Mutating a nanobody against futalosine hydrolase

The target was futalosine hydrolase from Streptomyces: MISAGIGGGFSGVVDVGGVVVADEIVAADLGAETADGFASVTDLGFGTVRHLPPPELVRAVADATGAVRGSVLTVSTVTGSAARASVLRKAHPRAAAEAMEGFGVAEAAVRLGVPVIEVRGVSNLVGPRERETWRIGDALGVLGDALGAMAPVIDRWRASL

The starting nanobody, numbered sequentially along its chain: QVQLVESGGGLVQAGDSLRLSCAASGRTDSIKLAGWFRQALGKEREFVAVISLSSGLSYYTDSVKGRFTISRDNAKNTVYLQMNSLKPEDTAVYYCARLNSVNGDGVMLPSRWDYWGQGTQVTVSS

Folding the sequences together gives this model.
């Protein structure tokens, strides 16, 4: 199962126009409390939840695509400030990208008994939200190239199972 | 030298679906991206969706994600916008656009795009 799309890159780890392959898929904001106070019922030790794609597949995909390896954080609200980006970096030292779908796809893959991989084309750096300046076209282009390059790698990996 | 013709607009009720089409003619071989924008009365033209004509990869504005689907038929030089679960807030003139470059700095900005259709009205009543 492939989770692919555009994402925000963490400054100093990957540039805009780069590609990230997740070696770790993290639910970065799962467990937020509500105004209704149900946190104590559902918070039995969960702060973050993660999935690990197959390490050999991640390495092979990174080699074929030139993608940066790192944690891809799944968030429910797009990070909009430098201060929040810094908090995420401290909590997740290996964070390379931020997106909104990867953890949900990884959970679906587990339920189906199939492996997952997540790949992101970087349209912007995580931080202030100037969405009109995001390089979405560049990110779609590099993601398209990456998906083309990784297809034979995935096929060979499946055949070796 | 590219002409774009939208079709498929109309008046519908909330919850209904519409499919917009945008046929391109002329010198289309340099076109890399296709998009949809919309302009509600009294507002600026805003980005809705973009698709890469080569890869079929797409991106959507948040308010339409999961409800709208952009697609392409390269053989017909046509791009579509399937609009499901329509809301009164979707009422606008919808414009299709084409862009020669994958260097998509600012693709959400209308001024970035090289070619435009004339627009088609979509009205969603409650």

All structures and binding effects were computed, not measured.

For the V50L, V107Y variant, predicted affinity fell sharply relative to the starting design. Binder Val50 in CDR2 had grazed target Ile136 and Leu140, and Val107 in CDR3 had rested against that same isoleucine. The variant could not be placed reliably. The larger side chains may have crowded this hydrophobic patch.

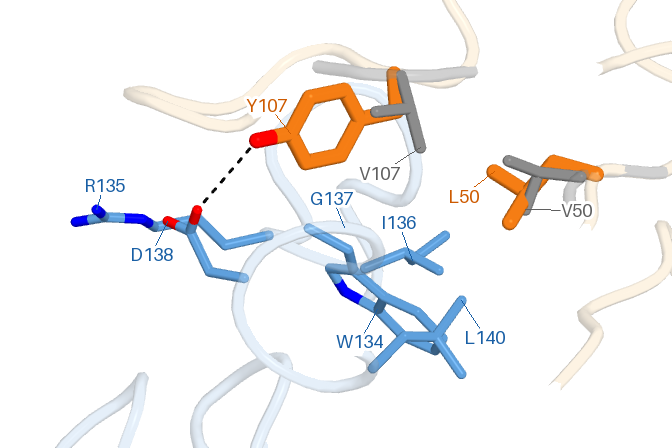
V50L and V107Y near target Ile136 and Leu140, with old side chains gray, new ones orange and target residues blue. In every panel, a dashed line is a polar contact in that particular model; the text counts only contacts that most of the models share.

The G104Y, M108S variant was predicted to bind much less strongly. In CDR3, the Gly104 backbone had hydrogen-bonded to target Asp138, while binder Met108 had lain against target Arg131, Glu132 and Ile136. No dependable binding mode emerged. Tyrosine may have strained the loop, and serine offered little packing surface.

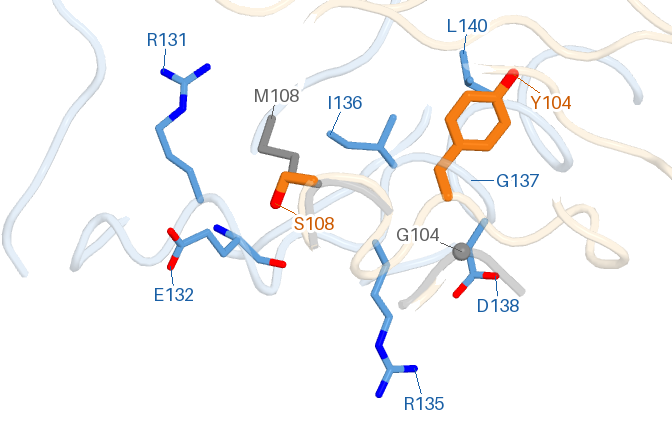
G104Y and M108S, overlaid on the earlier pose, near target Arg131, Glu132, Ile136 and Asp138.

Applied together, L33I and Y59M were predicted to be highly detrimental to binding. Binder Leu33 in CDR1 had only brushed target Gly137, whereas Tyr59 in CDR2 had packed against target Ile6 and Ile136. Losing that ring was a plausible cause, though the new complex was too uncertain to interpret.

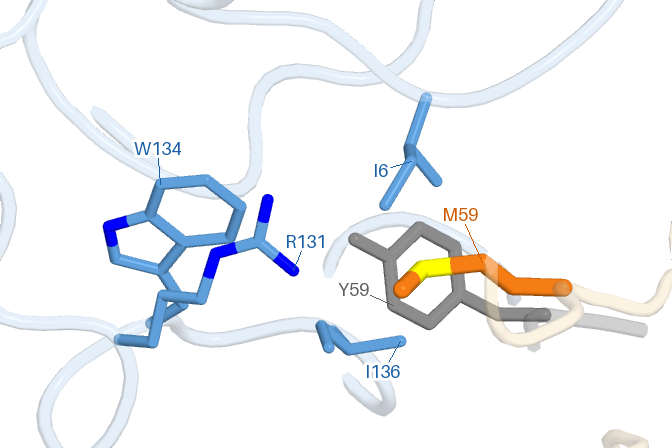
Y59M near target Ile6 and Ile136.

The Y59G, N103E variant was expected to lose much of its affinity. Its position on the target was unresolved. Glycine removed the binder's Tyr59 ring, and glutamate put a potentially repulsive charge where CDR3 Asn103 had skimmed target Asp138.

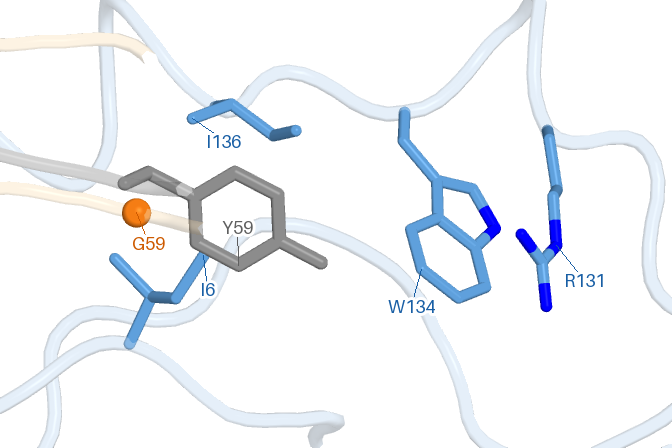
Y59G beside target Ile6 and Ile136.

When L57K and S58G went into the binder, computed affinity dropped steeply. In CDR2, Leu57 had nestled against target Leu143 and Leu147, and Ser58 had grazed target Leu140. No trustworthy pose remained. Charged lysine probably suited those leucines poorly, and glycine may have loosened the backbone.

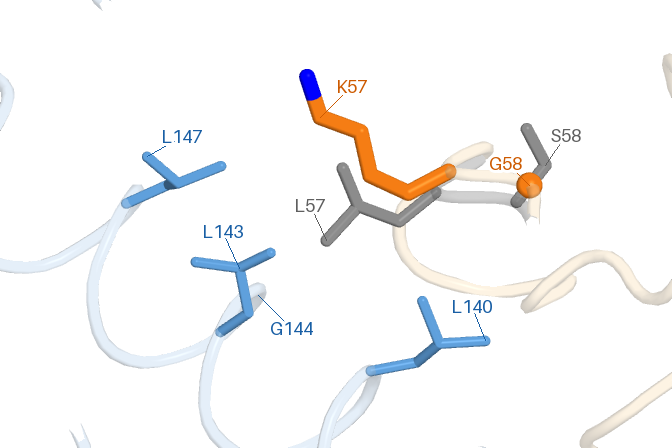
L57K and S58G, overlaid on the earlier pose, near target Leu140, Leu143 and Leu147.

Next came V50H with Y59V. Predicted affinity was greatly lowered, and the binder's placement was uncertain. Histidine brought polarity toward target Ile136 and Leu140, while valine was perhaps too short to span target Ile6 and Ile136 as tyrosine had.

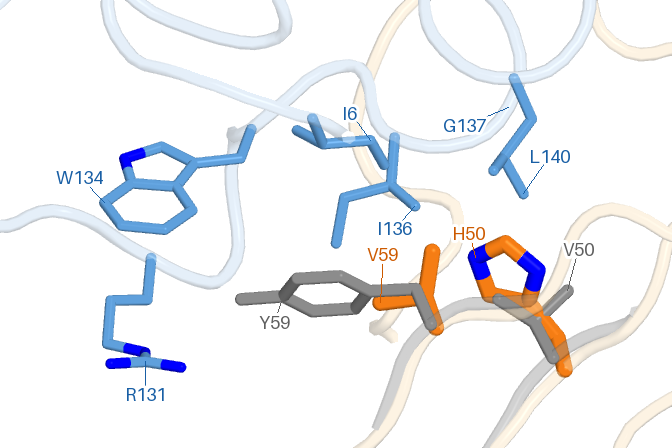
V50H and Y59V, overlaid on the earlier pose, near target Ile6, Ile136 and Leu140.

For the D105S, M108S variant, modelled affinity fell far below that of the starting design. Binder Asp105 had leaned on target Arg135, and binder Met108 on target Arg131, Glu132 and Ile136. As in the earlier variant containing M108S, no clear pose formed, casting suspicion on that mutation without isolating it.

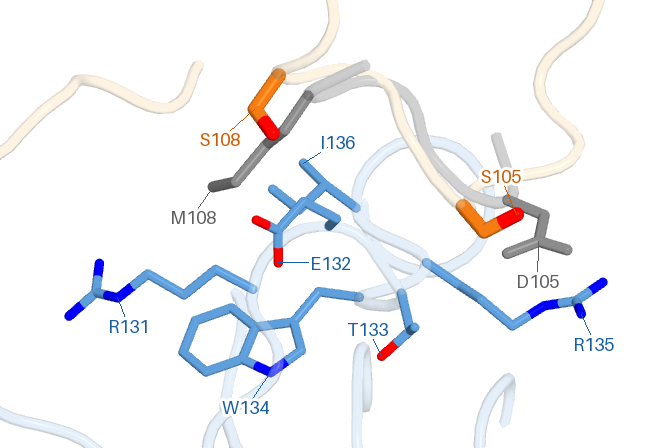
D105S and M108S near target Arg131, Glu132, Arg135 and Ile136.

The L57I, G104S variant was computed to bind far less strongly. It gave no reliable contacts to inspect. Isoleucine kept the hydrophobic character but may have fitted target Leu143 and Leu147 less well, or serine may have disturbed the backbone hydrogen bond to target Asp138.

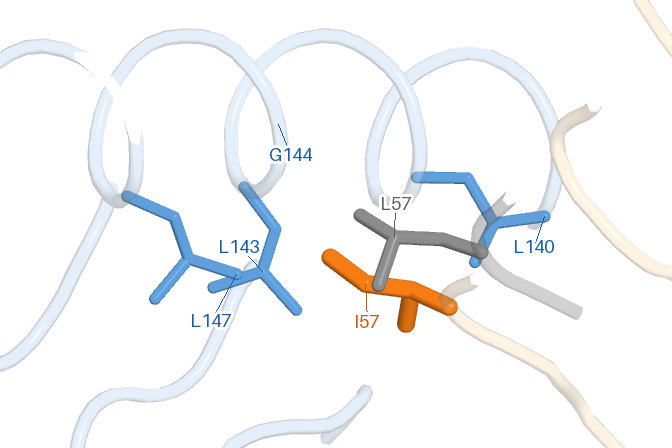
L57I near target Leu143 and Leu147.

Applied to CDR3, V102Y and N103S were predicted to be roughly neutral for binding. Binder Val102 had shared a backbone hydrogen bond with target Asp138. The tyrosine instead lay against target Gly137 and Gly141, possibly an even trade. Serine, like the asparagine before it, only brushed target Asp138. The starting sequence remained the best design so far.

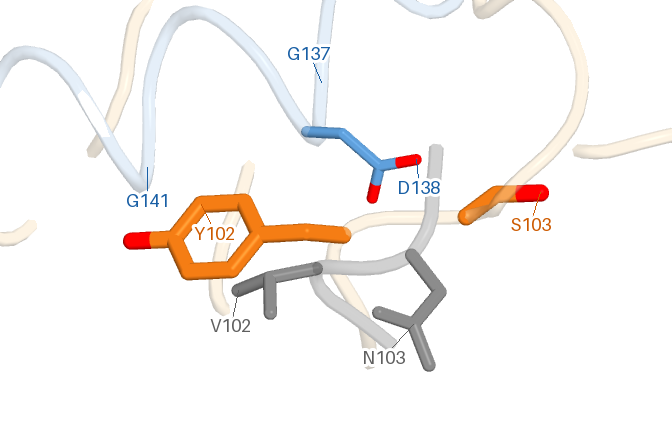
V102Y and N103S near target Gly137, Asp138 and Gly141.

The S55H, M108I variant was expected to gain affinity. In CDR2, Ser55 had scarcely reached target Gly144, but histidine covered target Gly141, Gly144 and Asp145 and hydrogen-bonded to the aspartate. The glycines presumably left room for a ring against the helix. Binder Ile108 kept methionine's contacts with target Arg131 and Glu132 but not Ile136. The contacts pointed toward histidine, although neither mutation was tested alone. Both were carried forward.

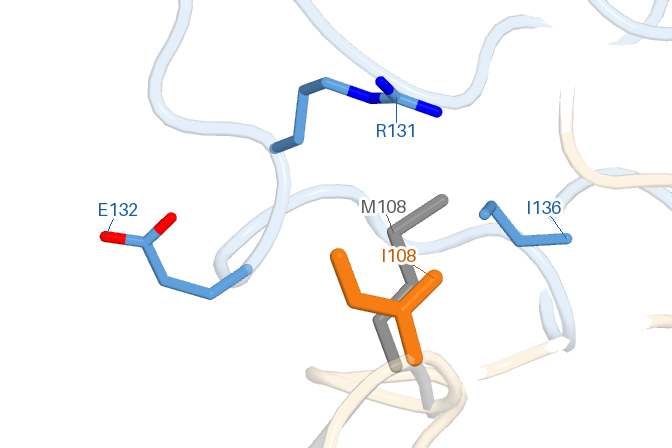
M108I near target Arg131, Glu132 and Ile136.

When D105S and S111E were added, predicted affinity rose again. Binder residue 105 shifted from target Arg135 to Thr133. Nearby, binder Val102 settled against target Gly137 and regained a backbone hydrogen bond with Asp138 that the preceding design lacked, and binder Gly106 formed one with target Glu132. The smaller serine may have let CDR3 seat more closely. Binder residue 111 made no stable contact before or after, so any contribution from it went unexplained. This became the best design so far.

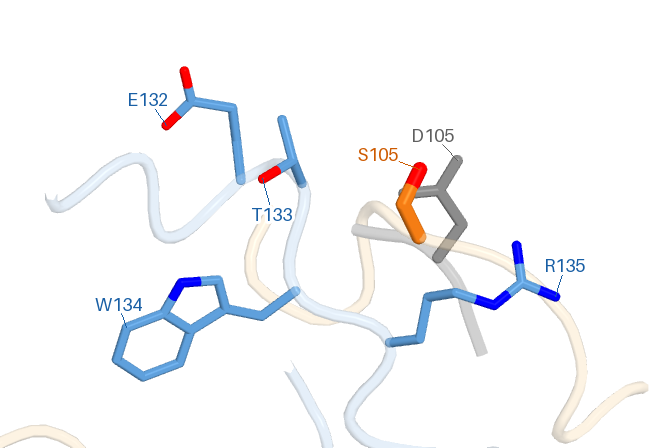
D105S near target Thr133 and Arg135.

Next came H55S with I108P. Relative to the best design so far, computed affinity was sharply lowered. Restoring serine exchanged the histidine's packing and its bond to target Asp145 for a faint touch on target Gly144. Proline met target Arg131 and Ile136 but lost Glu132, and may also have constrained CDR3.

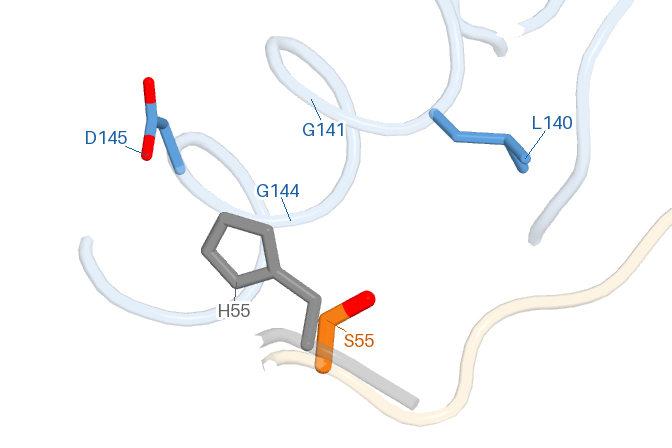
H55S near target Gly141, Gly144 and Asp145.

For the H55L, V102H variant, predicted affinity fell steeply, and no credible complex emerged. Leucine could not replace the side-chain hydrogen bond to target Asp145. Histidine at binder position 102 might have upset the contacts with target Gly137 and Asp138, though bulk alone seemed an unlikely reason, since tyrosine had been tolerated earlier.

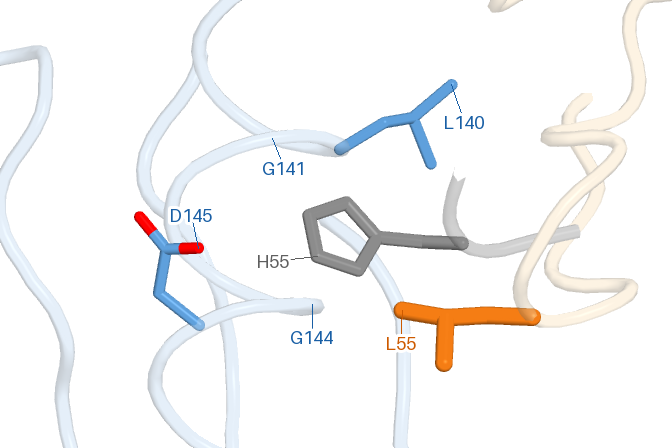
H55L beside target Gly141, Gly144 and Asp145.

The V50F, G104A variant was modelled as binding much less strongly. Its orientation was undetermined. Phenylalanine may have crowded target Ile136 and Leu140, and even alanine may have hindered the backbone's approach to target Asp138. Every replacement of binder Val50 or Gly104 had fared badly, always alongside another mutation.

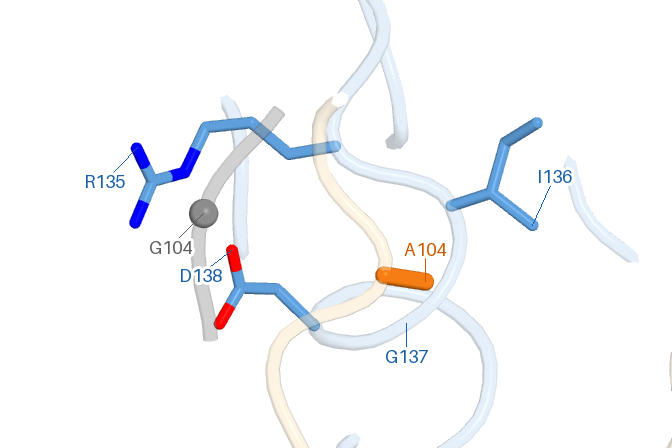
G104A, overlaid on the earlier pose, near target Gly137 and Asp138.

Applied to this binder, I108Y and L109N were predicted to be detrimental to binding. Tyrosine touched target Arg131 and Ile136 rather than Arg131 and Glu132, and asparagine lost the contact leucine had made with that glutamate. Leaving target Glu132 uncovered was a plausible cost.

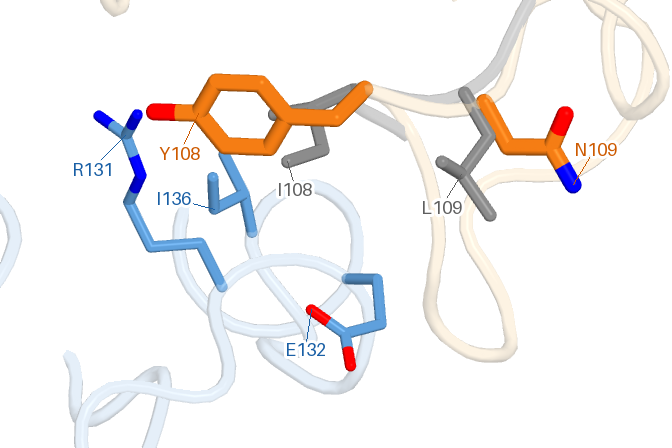
I108Y and L109N near target Arg131, Glu132 and Ile136.

The S52V, Y59W variant was expected to lose affinity. Valine pressed against target Leu140, which serine had only grazed. Tryptophan kept target Ile6 and Ile136 and added Trp134, while binder Asn103 closed on target Asp138. However, binder His55 lost its hydrogen bond to target Asp145, suggesting that the added bulk shifted CDR2 unfavorably.

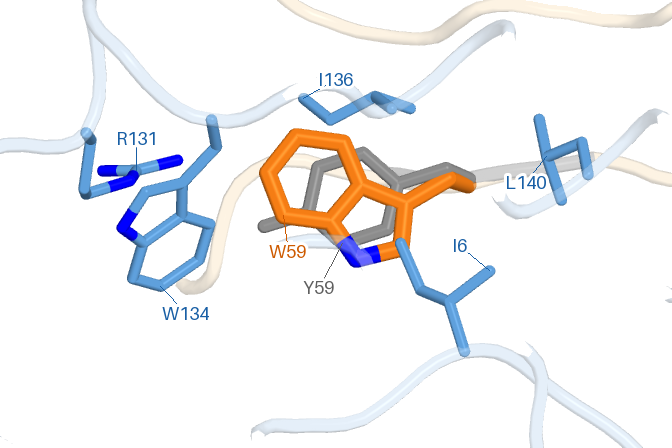
Y59W near target Ile6, Trp134 and Ile136.

The best design overall carried S55H, D105S, M108I and S111E. It was predicted to bind far better than the start, with a confidently modelled interface.

Final sequence: QVQLVESGGGLVQAGDSLRLSCAASGRTDSIKLAGWFRQALGKEREFVAVISLSHGLSYYTDSVKGRFTISRDNAKNTVYLQMNSLKPEDTAVYYCARLNSVNGSGVILPERWDYWGQGTQVTVSS

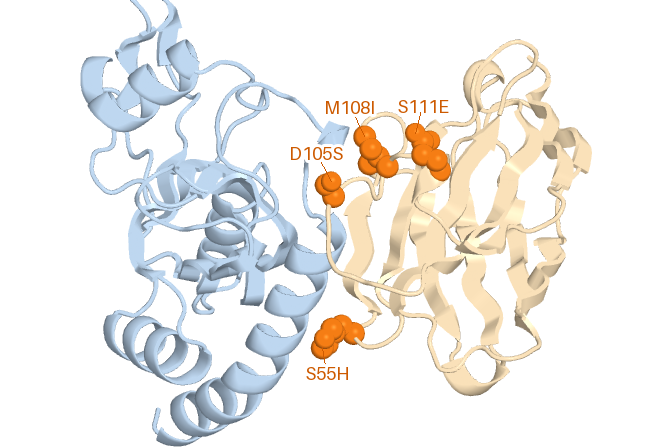
The final complex, with the target pale blue, the binder pale orange and side chains differing from the start as orange spheres.

In CDR2, the predictions favored a hydrogen-bonding ring, His55, against target Gly141, Gly144 and Asp145, along with leucine at 57 on target Leu143 and Leu147 and tyrosine at 59 on target Ile6 and Ile136. In CDR3, they favored small residues at 104 to 106, with backbone bonds from 102 and 104 to target Asp138 and from 106 to target Glu132. Aliphatic side chains at binder positions 107 to 109 covered target Ile136, Arg131 and Glu132. With the caveat that mutations came in pairs, the predictions argued against enlarging binder Val50, replacing its His55, Leu57, Tyr59 or Gly104, or giving up the packing of positions 108 and 109 on target Glu132.